# Mutating a minibinder against a DUF7041 domain

The binder covered a largely helical surface of its target, a DUF7041 domain-containing protein from Pleocyemata. This surface combined a hydrophobic patch, exposed aspartates and a stretch near the target's N-terminus. The binder, a 77-residue miniprotein, met it mainly with its first helix, helped by a loop and its third helix.

Target sequence: METPASYSTPFTLGRALSAAVTQVQLPPFSTIDTPTWFRQAEAQFRLKRVTNATTRADHVLSAIPDEIFPRISEWLECKGDDAIEYADLKAYLLQRFTPLPVA

Starting binder: SNLTPKERKLRVFKLKVLARVAKYIALEFQKANPKYVPETERLEILKKAIKNANEEELLNIIKEFKEILEEFKKLAQ

Modelled complex:
Amino acid sequence: METPASYSTPFTLGRALSAAVTQVQLPPFSTIDTPTWFRQAEAQFRLKRVTNATTRADHVLSAIPDEIFPRISEWLECKGDDAIEYADLKAYLLQRFTPLPVA
Amino acid sequence: SNLTPKERKLRVFKLKVLARVAKYIALEFQKANPKYVPETERLEILKKAIKNANEEELLNIIKEFKEILEEFKKLAQ
Repeated sequence: METPASYSTPFTLGRALSAAVTQVQLPPFSTIDTPTWFRQAEAQFRLKRVTNATTRADHVLSAIPDEIFPRISEWLECKGDDAIEYADLKAYLLQRFTPLPVA
Repeated sequence: SNLTPKERKLRVFKLKVLARVAKYIALEFQKANPKYVPETERLEILKKAIKNANEEELLNIIKEFKEILEEFKKLAQ
């Protein structure tokens, strides 16, 4: 049987909706003001009690738009198949997307 | 029309990231609603499909993960 609508879903159980409200909500990664984006992301991590470094990194990676994601591919290749740590990812993205002063 | 090996690897990597995030979100849903099992099973089936997926299957899997994540984002508003 069944479509999700016909048994326990789609997401109509009140407790499921309440749990979803407590999830980390990151706006799409911003290349315009990356430091502010990270301040907002870290506020969400604190509010939702996300402390694990690889979990934080995964949330950041998932927030990177498809058109930007290929631009970090060489760095991702250097990290290999292992889980990426948040501090390393944050440092890279800040360096990669912070504009240099014009001389 | 077809992905280079580098492009395929990048899509697989992003899909693995999306699968981990979707699983995290589904488990948080399940804590609040113990009967919330079907979505975690769907995510596990999709994760297993990644390993041997061809180009068209990868694109479909990516679309499904994005749809699941968008549904969770709407519920969290």

All structures and binding outcomes here were computed, not measured. Each design was made from the running best, initially the starting binder, and its mutations were carried forward only if predicted binding improved.

## The binder's loop and the target's N-terminal stretch

The design combining Lys31 to Arg and Glu39 to Tyr was set against the starting binder, and its predicted binding was inferior. Lys31, in the first helix, had made no consistent contact, while Glu39, in the loop, had rested against target Phe11. The variant could not be placed reliably on the target, and neither mutation could be blamed alone.

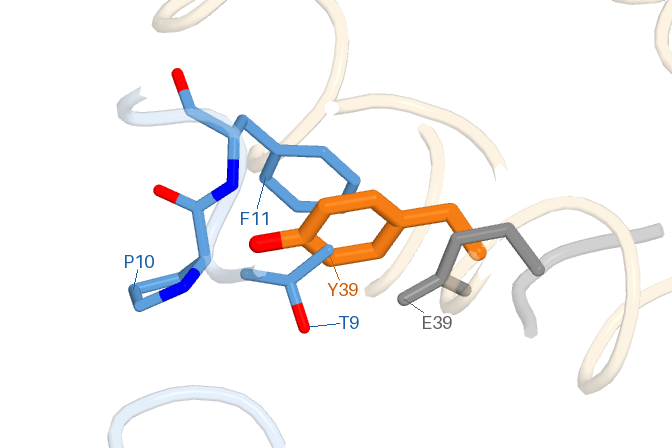
Glu39 to Tyr, laid onto the earlier pose, with the old side chain in gray, the new one in orange, and target Thr9, Pro10 and Phe11 in blue. Dashes in these pictures mark polar contacts in a single prediction; the description keeps to bonds found in a majority of the models.

Glu39 to Ile was worth a look, because it greatly improved predicted binding. Isoleucine gave up the contact with target Phe11 and found no lasting partner, but the binder shifted. Its Lys14 reached target Pro10, and its Ala22 and Leu69 reached target Leu17. Meanwhile binder Phe13 left target Ile84, binder Tyr24 left target His59, and binder Lys66 lost its salt bridge to target Asp66. The benefit may have come indirectly, through this repositioning. The design became the running best.

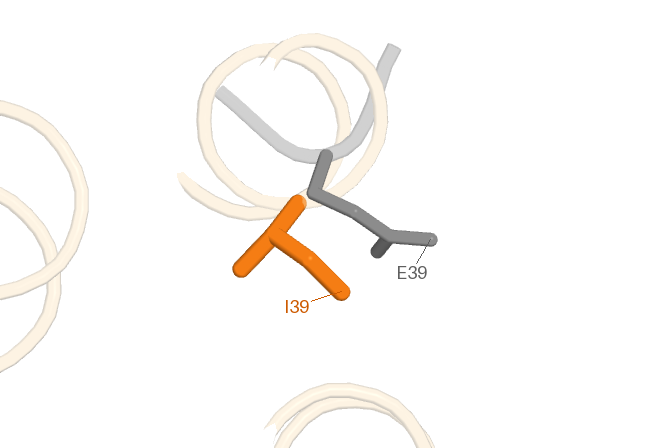
Glu39 to Ile, with the old binder laid onto the new pose.

## The helical contact face

Given Val17 to Asp and Phe72 to Gln, the next design was expected to fall far short of the running best. Val17 had sat against target Asp58 and Leu61, and Phe72 against target Val21. No dependable pose emerged afterward. A carboxylate beside Asp58 would plausibly be repelled, and glutamine offers less hydrophobic surface than phenylalanine, but the effects were not separated.

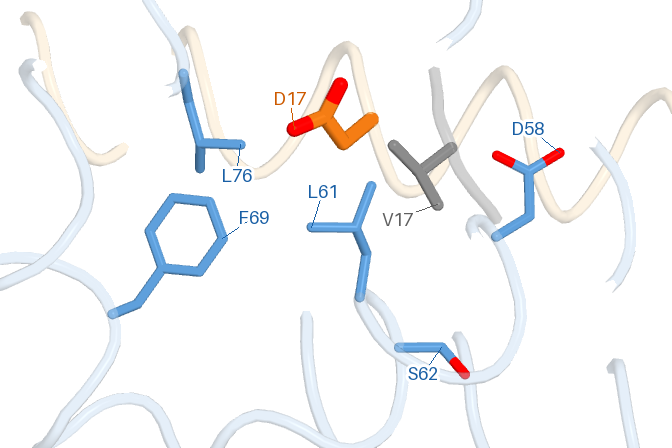
Val17 to Asp, with target Asp58, Leu61, Ser62, Phe69 and Leu76.

With Ile25 to Asn, predicted binding rose. Isoleucine had touched target Leu17 and Gln23, whereas asparagine lay against target Thr22 and hydrogen-bonded to the backbone of Gln23. An available backbone group probably suited a polar partner. Binder Phe13 and Tyr24 also recovered their lost contacts, and binder Leu18 replaced Ala22 against target Leu17. The mutation was carried forward.

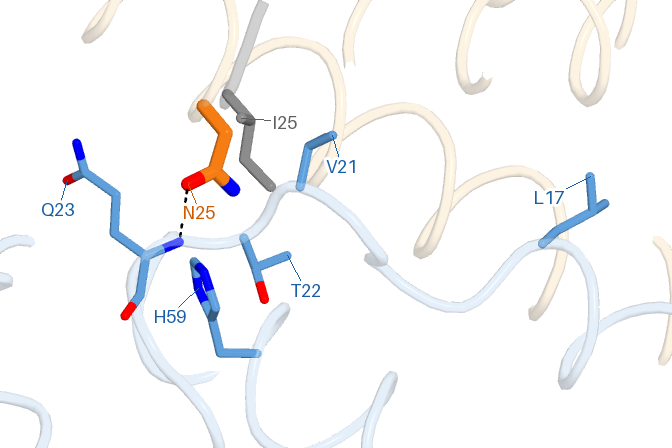
Ile25 to Asn, with target Leu17, Val21, Thr22, Gln23 and His59.

Leu10 to Ile with Lys73 to Arg produced looser predicted binding than the running best. Leu10 had fitted against target Phe69, Pro70 and Ser73, and isoleucine, which branches closer to the backbone, missed Pro70. Binder position 73 went from grazing target Val21 to resting on target Ala20, while binder Leu18 parted from target Gly14 and Leu17. Either mutation could have caused the decline.

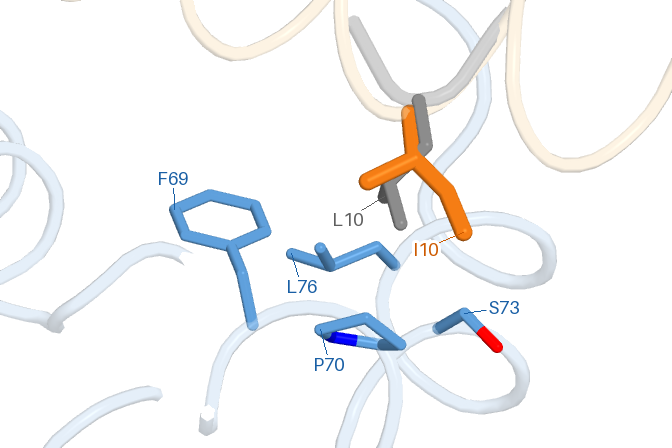
Leu10 to Ile, with target Phe69, Pro70, Ser73 and Leu76.

For Phe13 to Met, the computed verdict was inconsequential. The ring had contacted target Leu61, Phe69, Leu76 and Ile84. In a shifted pose, methionine kept Phe69 and Leu76 and added target Glu77, suggesting that a flexible chain could stand in for the ring. The running best retained Phe13.

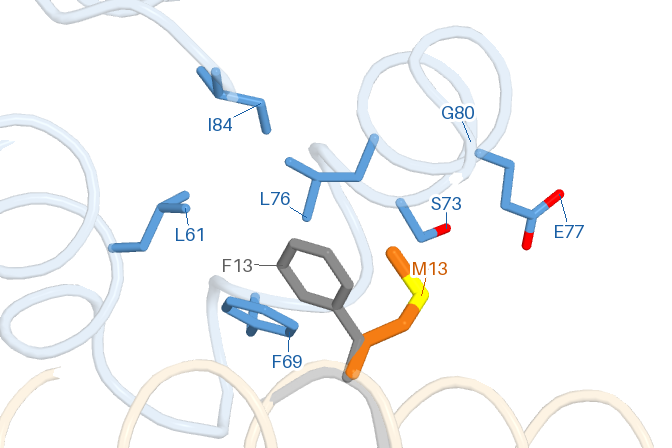
Phe13 to Met, with target Leu61, Phe69, Leu76, Glu77 and Ile84.

## Positions beside the contact face

When Leu15 to Ser was set against the running best, its modelled binding was far inferior. Leu15 had no persistent target contact, yet the serine variant lacked a reliable pose. The contacts did not explain this. Leucine may have supported the binder's own fold, since serine is smaller and a poorer helix former.

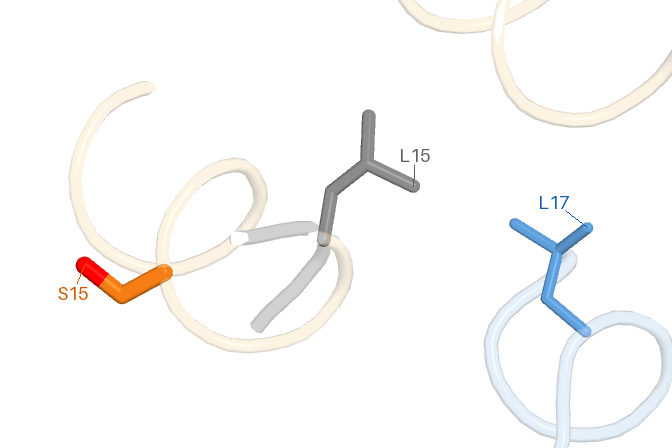
Leu15 to Ser, laid onto the earlier pose, with target Leu17.

Glu55 to Thr merited a look, because it left predicted binding about where it was. Neither side chain engaged the target consistently from this third-helix position, which probably explained the tolerance. The mutation was not kept.

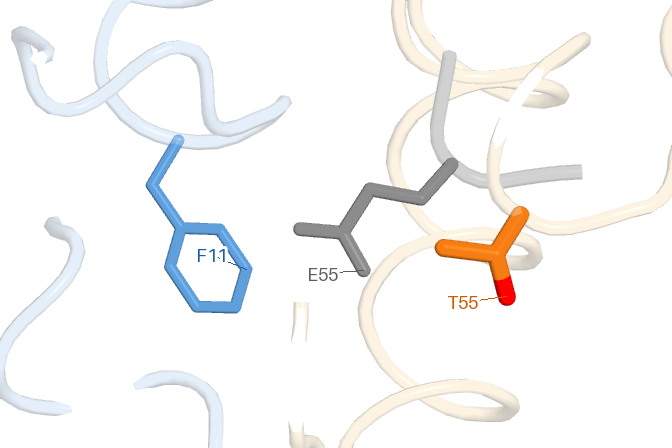
Glu55 to Thr, with target Phe11.

## The first helix around target Asp58

Given Arg20 to Lys, the design was expected to roughly equal the running best. Both side chains lay against target Asp58 and formed a salt bridge with it, so either long, positive residue appeared to serve. Arg20 stayed.

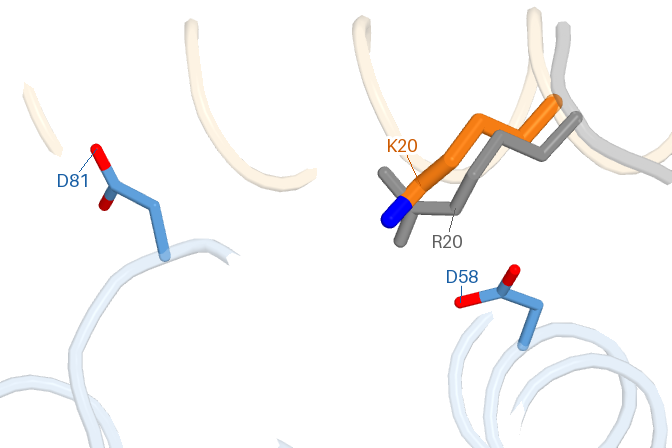
Arg20 to Lys, with target Asp58 and Asp81.

After Asn25 to Asp, predicted binding stayed level. The similarly shaped aspartate preserved the contact with target Thr22 and the hydrogen bond to the target's Gln23 backbone. Binder Tyr24 gained packing and a hydrogen bond with target Asp58, to no evident net benefit, and Asn25 remained.

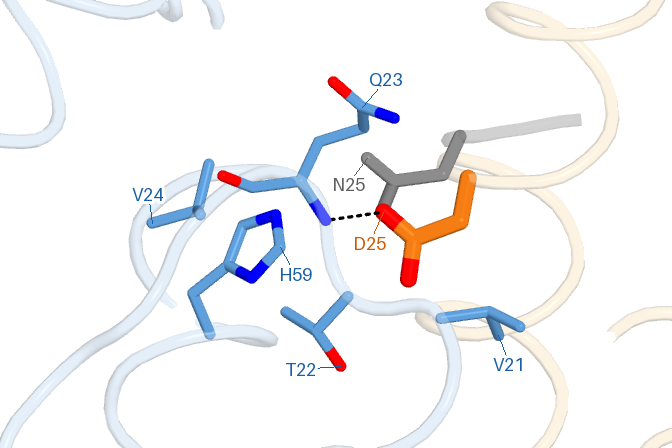
Asn25 to Asp, with target Thr22, Gln23 and His59.

Val21 to Ala in the binder produced much looser modelled binding. Valine had nestled against target Asp58 and His59, while alanine only skimmed target Val21, Thr22, Asp58 and Ser62. Binder Val17 also lost target Ser62, and binder Tyr24 lost target Thr55 and His59. A lone methyl group was probably too small to seat this part of the helix.

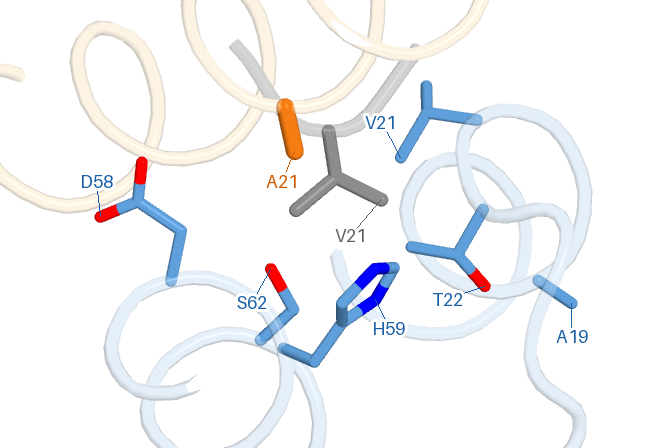
Binder Val21 to Ala, with target Val21, Thr22, Asp58, His59 and Ser62.

## The patches at target Leu76 and Arg15

For Phe13 to Arg together with Asn33 to His, the computed verdict was beneficial. Of phenylalanine's hydrophobic partners, arginine kept only target Leu76, but it hydrogen-bonded to the backbones of target Leu76 and Gly80. A target helix ended there, and the free carbonyls at such ends tend to suit a positive donor. In the binder's loop, Asn33 had lacked a regular partner, whereas histidine hydrogen-bonded to the backbone of target Arg15.

The pose also shifted, with binder Asn25 packing against target Gln23 instead of Thr22, and binder Leu18 leaving target Gly14 and Leu17. Neither mutation could be credited alone, and both entered the running best.

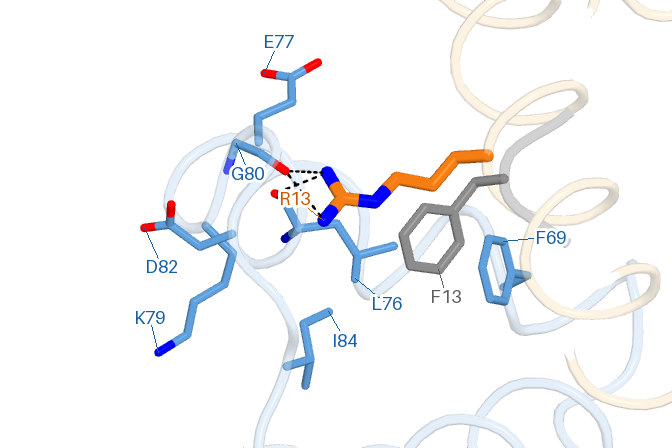
Phe13 to Arg, with target Phe69, Leu76, Glu77, Gly80 and Ile84.

The Tyr36 to Trp design was compared with this running best, and its predicted binding was inferior. Tyrosine had both leaned on target Arg15 and hydrogen-bonded to it, while tryptophan held no stable contact. The bulkier ring, lacking the hydroxyl, apparently could not reproduce that arrangement.

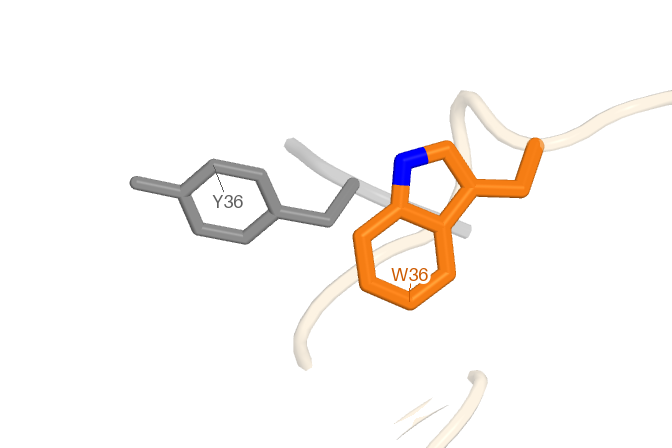
Tyr36 to Trp, with the old binder laid onto the new pose.

## The surface from target Asp58 to Ser73

Arg20 to Thr deserved a look, because it severely impaired predicted binding. The salt bridge to target Asp58 vanished, and the short, neutral threonine scarcely reached that residue. Alongside the tolerated lysine, this pointed to a need for reach and positive charge.

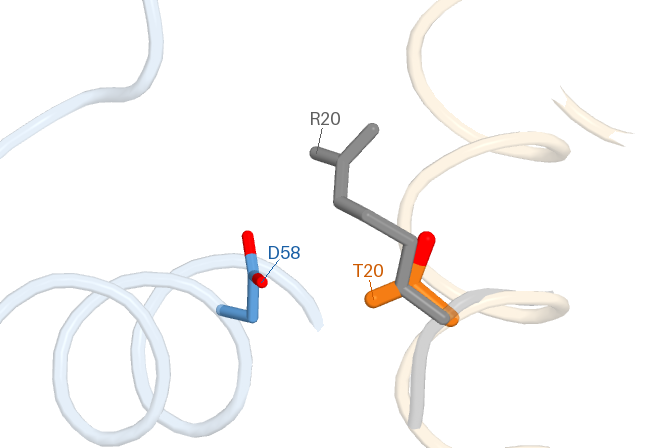
Arg20 to Thr, with target Asp58.

Given Leu10 to Met and Leu18 to Lys, the design was expected to bind far less well than the running best. Methionine kept target Phe69 and Ser73 but exchanged Pro70 for Glu77. Lysine only brushed target Ser62, where Leu18 had rested. Either loss of packing might have mattered.

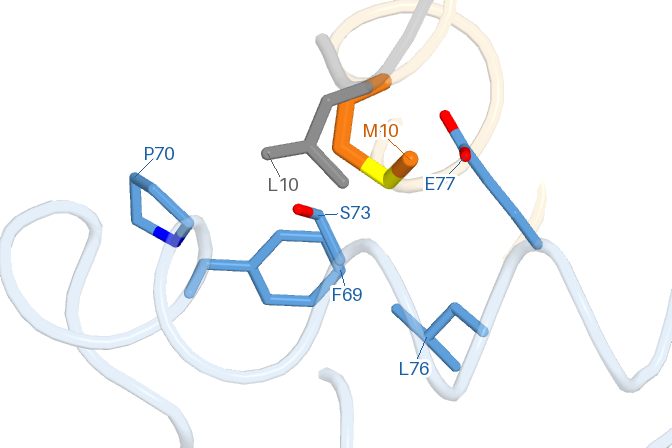
Leu10 to Met, with target Phe69, Pro70, Ser73 and Glu77.

With Leu10 to Phe, predicted binding dropped sharply. The ring kept target Pro70 and Ser73 but lost Phe69, and the binder moved. New salt bridges, from binder Lys6 to target Glu74 and from binder Lys9 to target Glu77, did not compensate. The site seemed to select for shape as well as hydrophobicity.

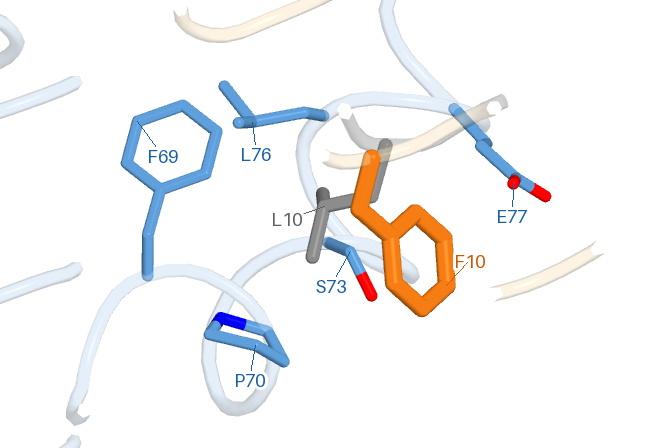
Leu10 to Phe, with target Phe69, Pro70, Ser73 and Glu77.

Lys14 to Gly with Arg20 to Tyr produced far looser computed binding. Lys14 had touched target Ser62 and Phe69, hydrogen-bonded to the backbone of target Ile64 and formed a salt bridge with target Asp66. Arg20 had paired with target Asp58. The variant had no trustworthy pose, plausibly because both charge pairs were removed and glycine can destabilize a helix.

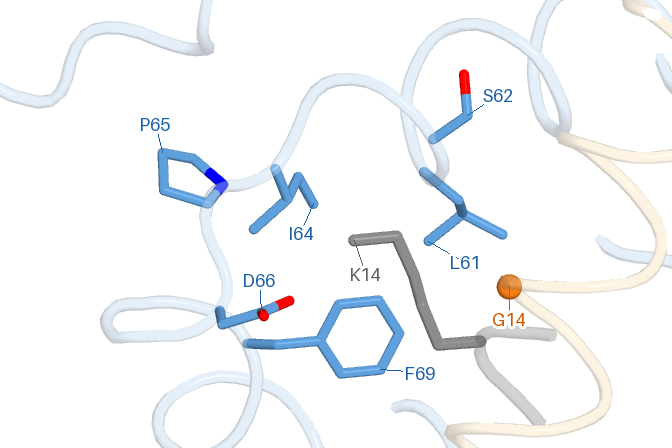
Lys14 to Gly, with target Ser62, Ile64, Asp66 and Phe69.

For binder Val21 to Thr, the predicted verdict was strongly detrimental. Threonine touched target Asp58 and His59 just as valine had, so the contacts gave no explanation. Partly burying a hydroxyl in place of a methyl group may have been costly.

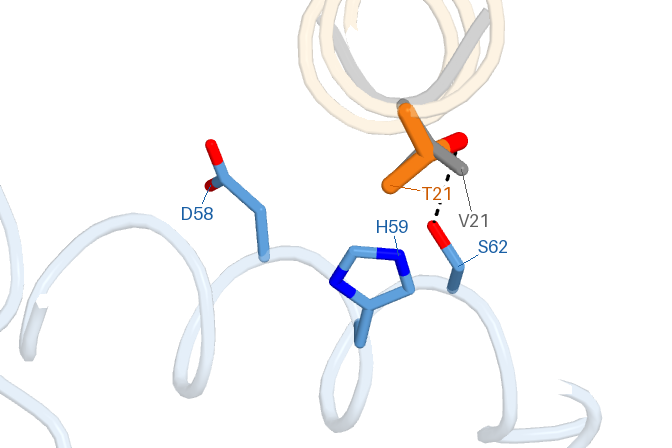
Binder Val21 to Thr, with target Asp58, His59 and Ser62.

## The whole interface

The best design overall carried Phe13 to Arg, Ile25 to Asn, Asn33 to His and Glu39 to Ile. It was predicted to bind far better than the starting binder, with a confidently modelled interface.

Final binder: SNLTPKERKLRVRKLKVLARVAKYNALEFQKAHPKYVPITERLEILKKAIKNANEEELLNIIKEFKEILEEFKKLAQ

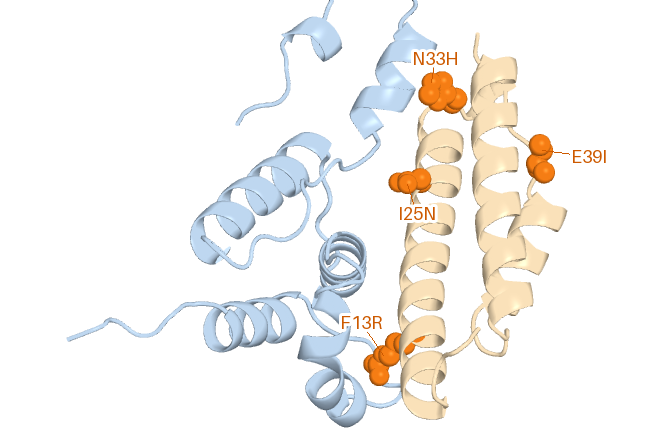
The final complex, with the target in pale blue, the binder in pale orange and the side chains that differ from the start as orange spheres.

The predictions favored an interface carried by the binder's first helix, with long, positive side chains facing the target's aspartates: Lys14, joined by Arg11, at target Asp66, and arginine or lysine at position 20 for target Asp58. Around these they favored closely fitting aliphatic residues, notably binder Leu10 and Val21. Binder Val17 and Leu18 shared that face but were never mutated alone.

Toward the edges, the predictions favored a small polar residue at binder position 25, tyrosine at 36, and Arg13 with His33, which bonded to the target's backbone. They also preferred Ile39 to glutamate and Leu15 to serine, although neither held a steady target contact. The changes they argued against were shrinking binder Val21 or making it polar, putting a short, neutral residue at position 20, enlarging Leu10 or Tyr36 and, more tentatively, placing an acid opposite target Asp58.